Scientist: The starting design is a nanobody against the toxin CcdB from Acetobacteraceae.

Target sequence: MQHDLFANPSRRSRPLYPLIVALQANIVGGESEMIAPLTPVTPGTPITRLLPIVEHGGGRYAVMFPLMTNLSARLLRHPVGSIAHYRDDLTRALDWLFFGI

Starting nanobody: DVQLQESGGGSVQAGGSLTLSCTASGLAIAFLPIGWYRQAPGKERELIATITFGGRTNYKDSVQGRFIITRDNTGDNTKSTVTLQMNRLKPEDTAVYYCNTLQPVRDDETWGQGTRVTVSS

Predicted starting complex, target first:
């Protein structure tokens, strides 16, 4: 589950945030999962370590760490991909967000 | 939490223009998309324009080409100003106009009082 991509379960926001990524380590478990939404990259998307850029399905997305939230784990049943190969970028975003390093 | 204040409404004759303003504040507000909604008497509230933090815009067909949404995030990440330039106004544009954020995965919304726009023929 960690670093798996899912379709955004919110139909209202899915046009703007088509994907979400699970960030929680698999061993933590529980009924809720920490996630970040992904939004397609545009020319106005800033270059910052808080917004790692990843590729999926031929598209480029910003992982929106400032908008990280939790969801019921029951909503995360059908992964559509994985960004585990971006682990270093994702870890750097978390380090910056929480520790300023 | 997020605080939103709409302004700039008023009365105008058909064919006229108005500019609405939305000041938004809150944690990480600069990263949230902001949309303009309107509610005509007896109708449901409808989303008419959106702008992302990266500047991407979308418009409902009924306002495409007449309304222009813009965003200024100058300052810190806790403030954003969004404007709606409304041109070639029609009587059917008469409504109370609201701004709000689009939360990424949670559907918890709060609404301000809005700003009234009246377009007379």
């Amino acid at each position: 589950m960690q670093h798996d991509l899912f379709a955004n379960p919110s139909r209202r926001s899915r046009p703007l945030y088509p994907l979400i990524v699970a960030l929680q380590a698999n061993i933590v478990g529980g009924e809720s999962e920490m996630i970040a939404p992904l939004t397609p990259v545009t020319p106005g998307t800033p270059i910052t370590r808080l917004l790692p850029i990843v590729e999926h399905g031929g598209g480029r997305y910003a992982v929106m760490f400032p908008l990280m939230t939790n969801l019921s784990a029951r909503l995360l049943r059908h992964p559509v991909g994985s960004i585990a190969h971006y682990r270093d970028d994702l870890t750097r975003a978390l380090d910056w967000l929480f520790f300023g390093i | 939490d997020v605080q939103l204040q709409e302004s700039g409404g008023g009365s105008v004759q058909a064919g006229g223009s108005l500019t609405l303003s939305c000041t938004a504040s809150g944690l990480a507000i600069a990263f949230l998309p902001i949309g303009w909604y309107r509610q005509a008497p007896g109708k449901e509230r409808e989303l008419i324009a959106t702008i992302t933090f990266g500047g991407r815009t979308n418009y409902k067909d009924s306002v495409q080409g007449r309304f222009i949404i813009t965003r200024d995030n100058t300052g810190d990440n806790t403030k954003s100003t969004v404007t709606l330039q409304m041109n070639r106004l029609k009587p059917e544009d008469t409504a109370v106009y609201y701004c709000n954020t689009l939360q990424p995965v949670r559907d918890d919304e709060t609404w301000g009082q809005g700003t009234r726009v009246t377009v007379s023929s």

How does it sit?

Colleague: All structures and outcomes here are computed rather than measured, so each binding verdict is a prediction from a modeled interface. Numbering runs sequentially along each chain, with no antibody scheme. The binder's CDR1 and CDR2 cover a largely hydrophobic target surface that includes L51, M64, P66 and L67. CDR3 rests against the target's Y17, I35 and L71, with polar contacts to S10, R12, T69 and N70.

Scientist: Take F31L/L32I in CDR1. The binder's F31 lies against the target's L51, M64, P66 and L67, and its L32 touches L67.

Colleague: That candidate ranks lower, and the model cannot place it reliably. Leucine may fill the patch less fully than an aromatic ring, though either swap could be responsible.

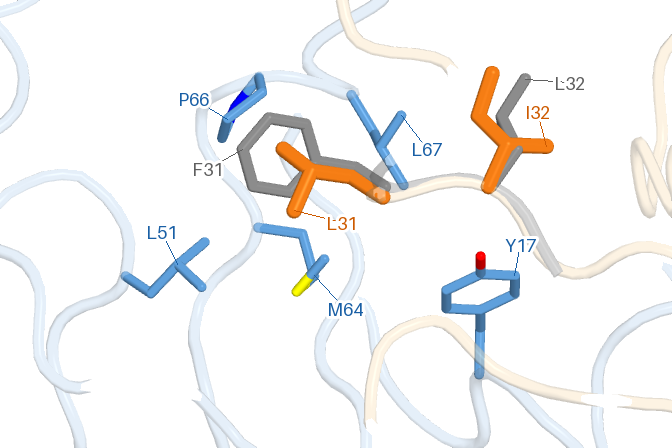
F31L/L32I is overlaid on the earlier pose near target L51, M64, P66 and L67, with old side chains gray, new ones orange and target residues blue. Only one of the repeated predictions is pictured each time, with dashes for its possible hydrogen bonds; a bond that most other predictions lack is treated as absent in the text.

Scientist: What about F31V/F53M/G54L? Besides F31, this changes CDR2, where F53 contacts the target's P46, L51 and M64, and G54's backbone hydrogen-bonds to its T42.

Colleague: It is a poorer predicted binder, with no dependable pose. Losing both rings could loosen the hydrophobic fit, and leucine may crowd the space glycine leaves open.

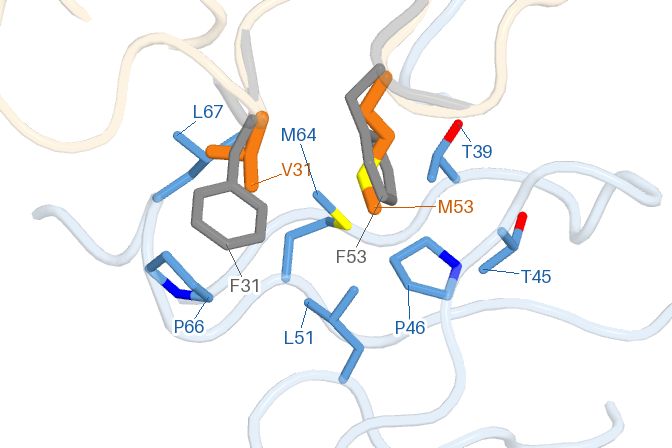
F31V and F53M are overlaid on the earlier pose beside target P46, L51, M64 and P66.

Scientist: And F31L/R106F? F31 covers that same patch, while R106 in CDR3 hydrogen-bonds to the target's T69 and N70.

Colleague: The pair is computed to be unfavorable, and its placement is uncertain. Phenylalanine cannot make arginine's side-chain hydrogen bonds. These candidates all replace F31, which suggests its ring matters, but none changes it alone.

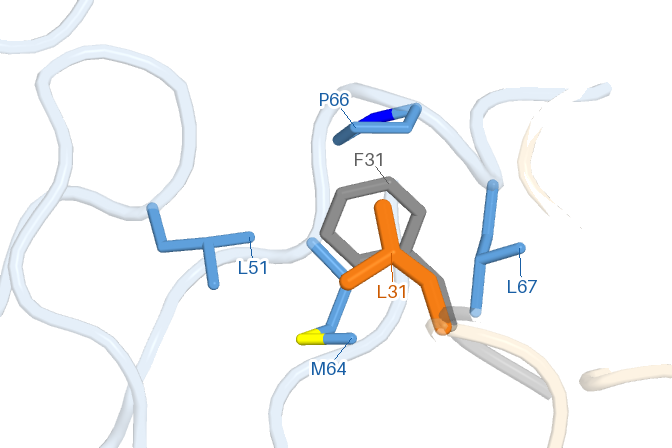
F31L is shown with target L51, M64, P66 and L67.

Scientist: How does P33N/N58D fare? P33 in CDR1 rests on the target's L16 and Y17, while N58 in CDR2 has no lasting contact.

Colleague: It ranks far higher and becomes the current lead. N33 only grazes the target's L16, and D58 makes no stable contact. The binder's R106 and D107 gain hydrogen bonds to the target's S10 and R11, respectively, although R106 loses one to N70. Removing proline may let the loops settle differently, but neither swap is isolated.

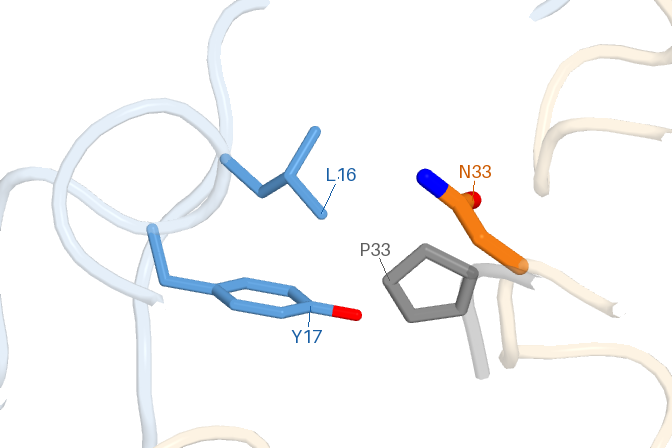
P33N is shown beside target L16 and Y17.

Scientist: On that lead, consider L32F/R106T/D107T. L32 touches the target's L67, R106 bonds to its S10, T69 and N70, and D107 engages its S10, R11 and R12.

Colleague: This is a much poorer predicted binder, without a credible pose. The threonines may lack the reach and charge to maintain that polar network, and the bulkier F32 could contribute.

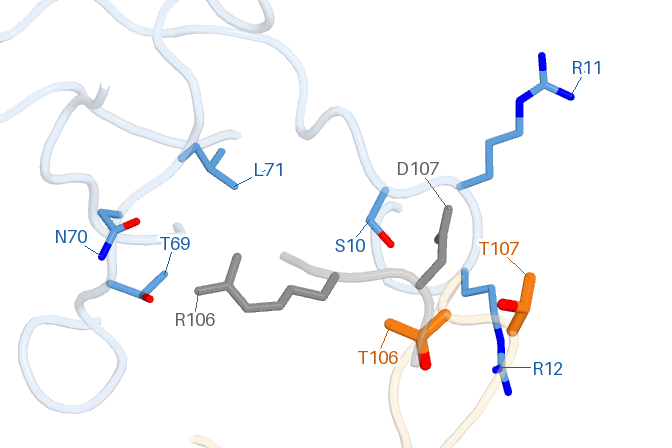
R106T and D107T are overlaid on the earlier pose among target S10, R11, R12, T69 and N70.

Scientist: What of T52I/R56K/L102Y? In the current lead, T52 and R56 in CDR2 have no persistent contacts, and L102 in CDR3 lies against the target's R12 and S13.

Colleague: The combination is computed to be favorable, so all three swaps carry forward. I52 reaches the target's L16, Y102 lies against its R12, and K56 stays unengaged. The binder's Q103 and V105 gain contacts while L32 and R106 lose some. A new hydrophobic contact and a ring against arginine are both plausible benefits, but I cannot separate them.

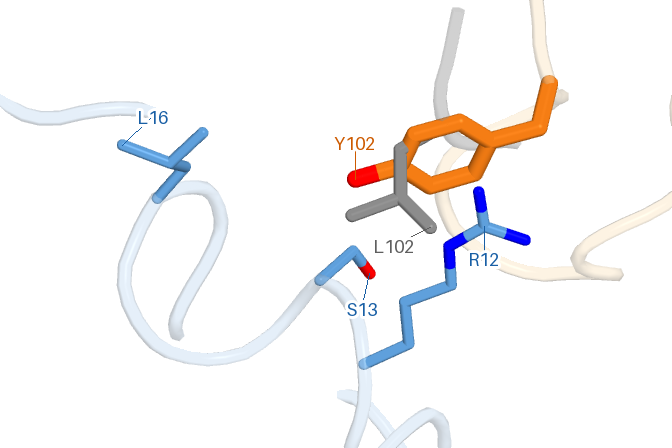
L102Y is shown with target R12, S13 and L16.

Scientist: And E109F alone? E109 in CDR3 forms a salt bridge with the target's R12.

Colleague: It ranks below the current lead. F109 hardly meets R12, and the binder's D107 takes over the salt bridge. I52 also loses the target's L16. A negative charge at 109 probably suits the arginine better than a ring does.

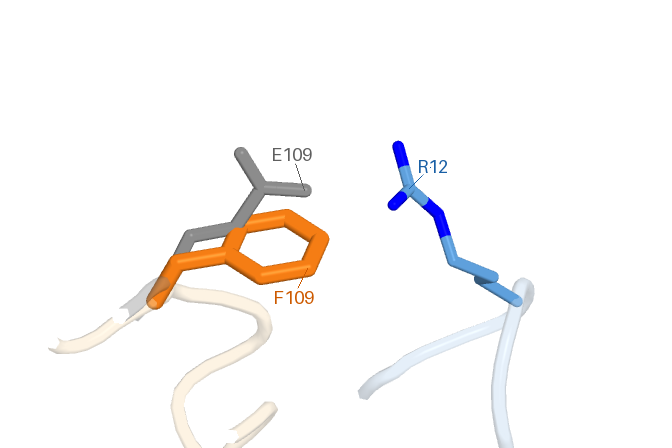
E109F is shown beside target R12.

Scientist: What happens with P104D? This CDR3 proline nestles against the target's Y17, P37 and L67, and its backbone hydrogen-bonds to N8 and S13.

Colleague: The swap is computed to be strongly unfavorable. The pose moves, D104 only brushes the target's R12, and the binder's Y102 and Q103 lose contacts. Proline likely both shapes the loop and fills a nonpolar spot where a charge would be costly to bury.

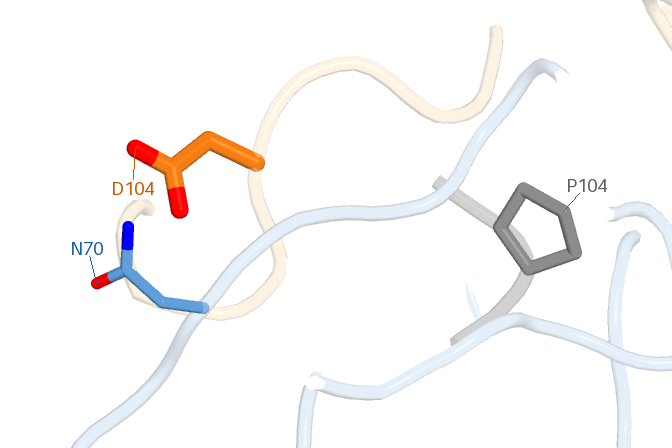
P104D is shown near target N70, with the old binder overlaid on the new pose.

Scientist: Consider G54Q/Y102R/V105Y. G54 skims the target's T42 and G44, Y102 lies against its R12, and V105 sits among its P9, I20, I35, P37 and L71.

Colleague: That candidate ranks far lower. Q54 meets the target's G44, R102 brings a positive charge close to its R12, and Y105 touches only its T69 and L71. Charge repulsion and a tyrosine too large for valine's pocket are both plausible causes.

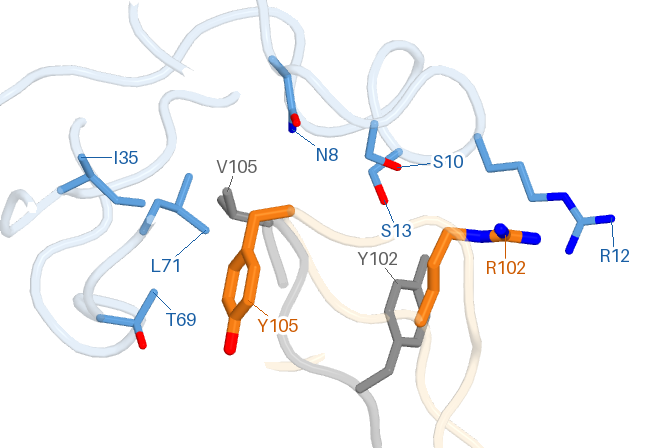
V105Y and Y102R are shown with target R12, I35, T69 and L71.

Scientist: And F53Q/Y102Q? F53 now spans the target's T39, T45, P46, L51 and M64, and Y102 contacts its R12.

Colleague: The result is a much poorer predicted binder. Q102 still lies against R12, but Q53 makes only glancing contact with the ring's former partners. A flexible polar side chain probably covers that surface badly, although the swap at 102 may share the cost.

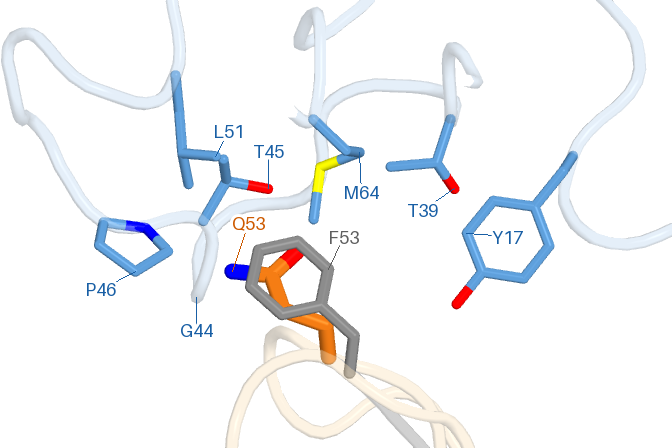
F53Q is shown among target T39, T45, P46, L51 and M64.

Scientist: How about Q103I? Q103 in CDR3 hydrogen-bonds to the backbone of the target's L67 and rests on its T69.

Colleague: This is a better predicted binder and becomes the current lead. I103 itself scarcely touches L67. The binder's V105 and D107 gain hydrogen bonds to the target's S13, while P104 loses its backbone bonds. Direct contact doesn't explain the gain, so branched isoleucine may act through the loop's shape.

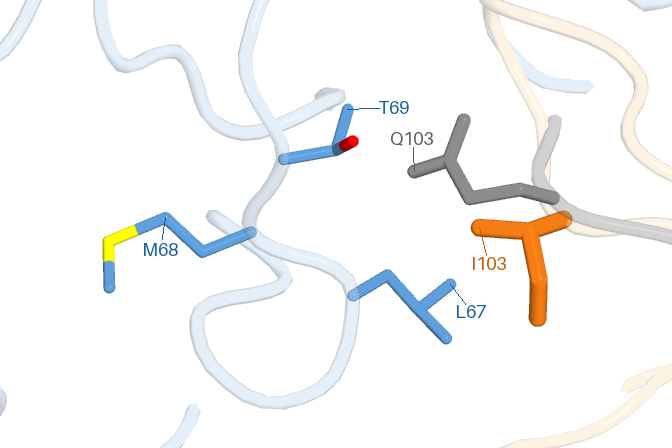
Q103I is shown beside target L67, M68 and T69.

Scientist: Now take L27M/D107L. L27 in CDR1 touches the target's P66, while D107 hydrogen-bonds to its S10 and S13 and lies against R12.

Colleague: It falls far lower in the ranking, with no reliable placement. Leucine's side chain cannot accept hydrogen bonds from the serines, which is a likely cost, though M27 may matter too.

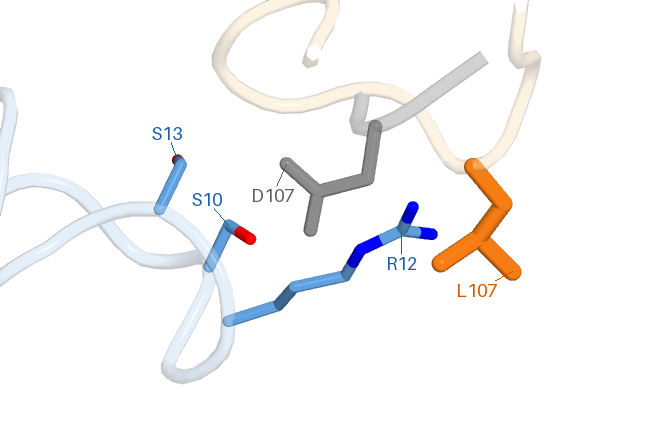
D107L is shown with target S10, R12 and S13.

Scientist: What about I103N/V105M/D107N? I103 grazes the target's L67, V105 fits among its P9, I20, I35 and L71, and D107 bonds to its serines.

Colleague: Together they are computed to be very unfavorable, and the pose is unresolved. Methionine may overfill the pocket, N107 gives up a negative charge near the target's R12, and N103 may alter the loop.

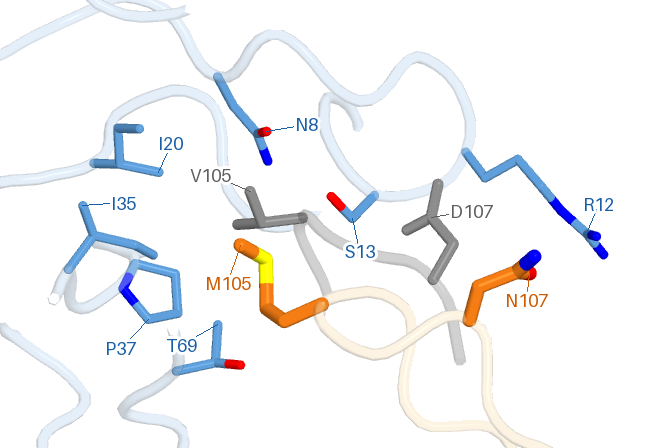
V105M and D107N are shown with target R12, S13, I20 and I35.

Scientist: And L27P/E109Q? L27 contacts the target's P66, and E109 pairs with its R12.

Colleague: That candidate ranks lower. P27 loses touch with the target, and the binder's A28 meets P66 instead. Q109 hydrogen-bonds to R12 but cannot form a salt bridge. As with E109F, the missing charge may matter, though the proline could also cost something.

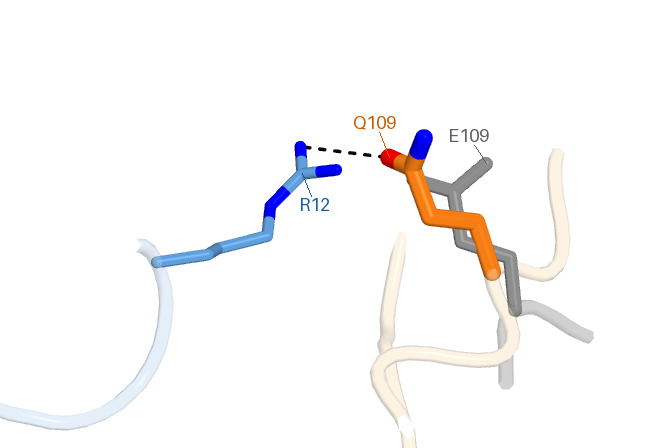
E109Q is shown beside target R12.

Scientist: Consider N33L/P104T/D107T. In the current lead, N33 hydrogen-bonds to the target's Y17, P104 rests on its Y17 and L67, and D107 bonds to its S10 and S13.

Colleague: This is a far poorer predicted binder that the model cannot position with confidence. It removes a hydrogen-bonding amide, a loop constraint and a charge together, so any of those losses could contribute.

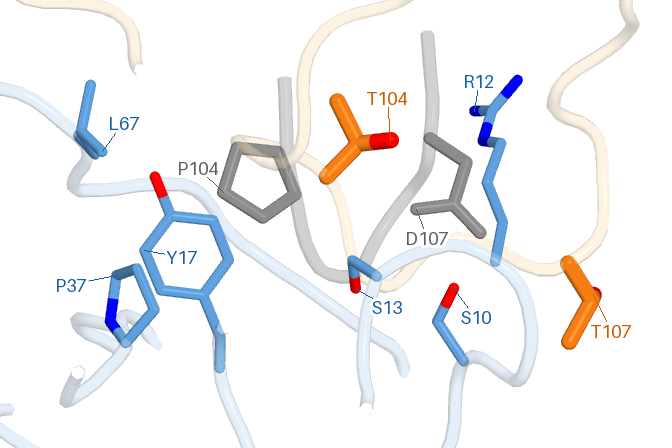
P104T and D107T are shown with target S10, S13, Y17 and L67.

Scientist: How does R106Y/E109F do? R106 lies along the target's T69 and hydrogen-bonds to its N70, and E109 has the salt bridge to R12.

Colleague: It ranks much lower and has no trustworthy pose. Aromatic rings seem poor replacements for these charged side chains. E109F already hurts alone in an earlier lead, so R106Y's share is uncertain.

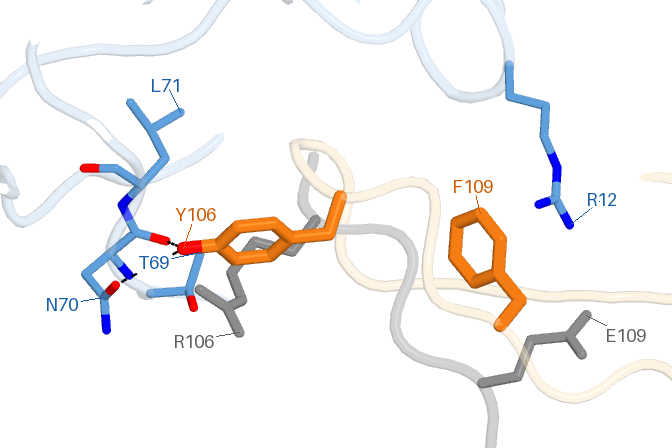
R106Y/E109F is shown with target R12, T69, N70 and L71.

Scientist: And I103S? The isoleucine only lightly touches the target's L67.

Colleague: The swap is computed to be unfavorable. S103 gains a backbone hydrogen bond to the target's S13, but the binder's V105 loses its own, and L27 leaves the target's P66. Isoleucine outranks both glutamine and serine here, perhaps because it better supports the loop's shape.

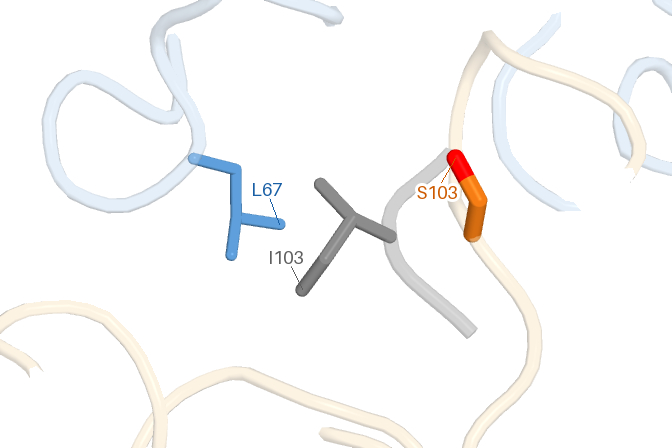
I103S is shown beside target L67.

Scientist: Which design comes out best overall?

Colleague: The one carrying P33N/T52I/R56K/N58D/L102Y/Q103I. It is a far better predicted binder than the start, and its modeled interface is moderately confident.

Final nanobody: DVQLQESGGGSVQAGGSLTLSCTASGLAIAFLNIGWYRQAPGKERELIATIIFGGKTDYKDSVQGRFIITRDNTGDNTKSTVTLQMNRLKPEDTAVYYCNTYIPVRDDETWGQGTRVTVSS

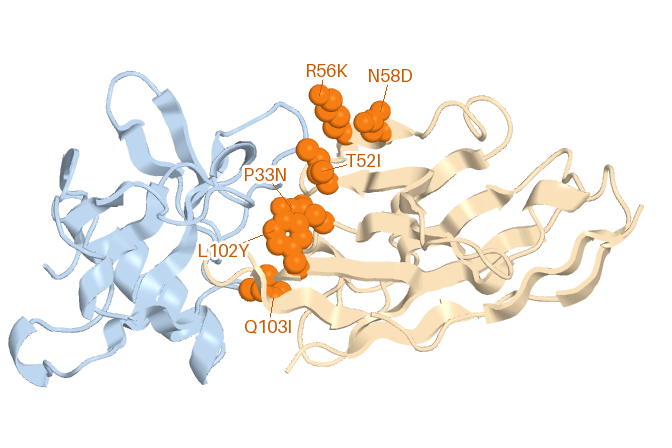
The final complex shows the target in pale blue and the binder in pale orange, with side chains that differ from the start as orange spheres.

Scientist: So what does this target want from a binder?

Colleague: The predictions favor aromatic rings at binder positions 31 and 53, covering the target's hydrophobic surface around P46, L51, M64 and P66. In CDR3, they favor proline at 104 against the target's Y17 and L67, compact valine at 105 in its I20, I35 and L71 pocket, and isoleucine at 103.

For polar contacts, they favor the binder's R106 by the target's N70, D107 by its S10 and S13, and E109 opposite its R12. The best design also sets N33, I52 and Y102 against the target's Y17, L16 and R12, respectively. The single swaps give the clearest evidence, at 103, 104 and 109, while the other preferences rest on combined changes.

The predictions argue against losing those rings, putting aspartate at 104, enlarging 105, removing the acids near the target's R12 or placing another positive charge beside it.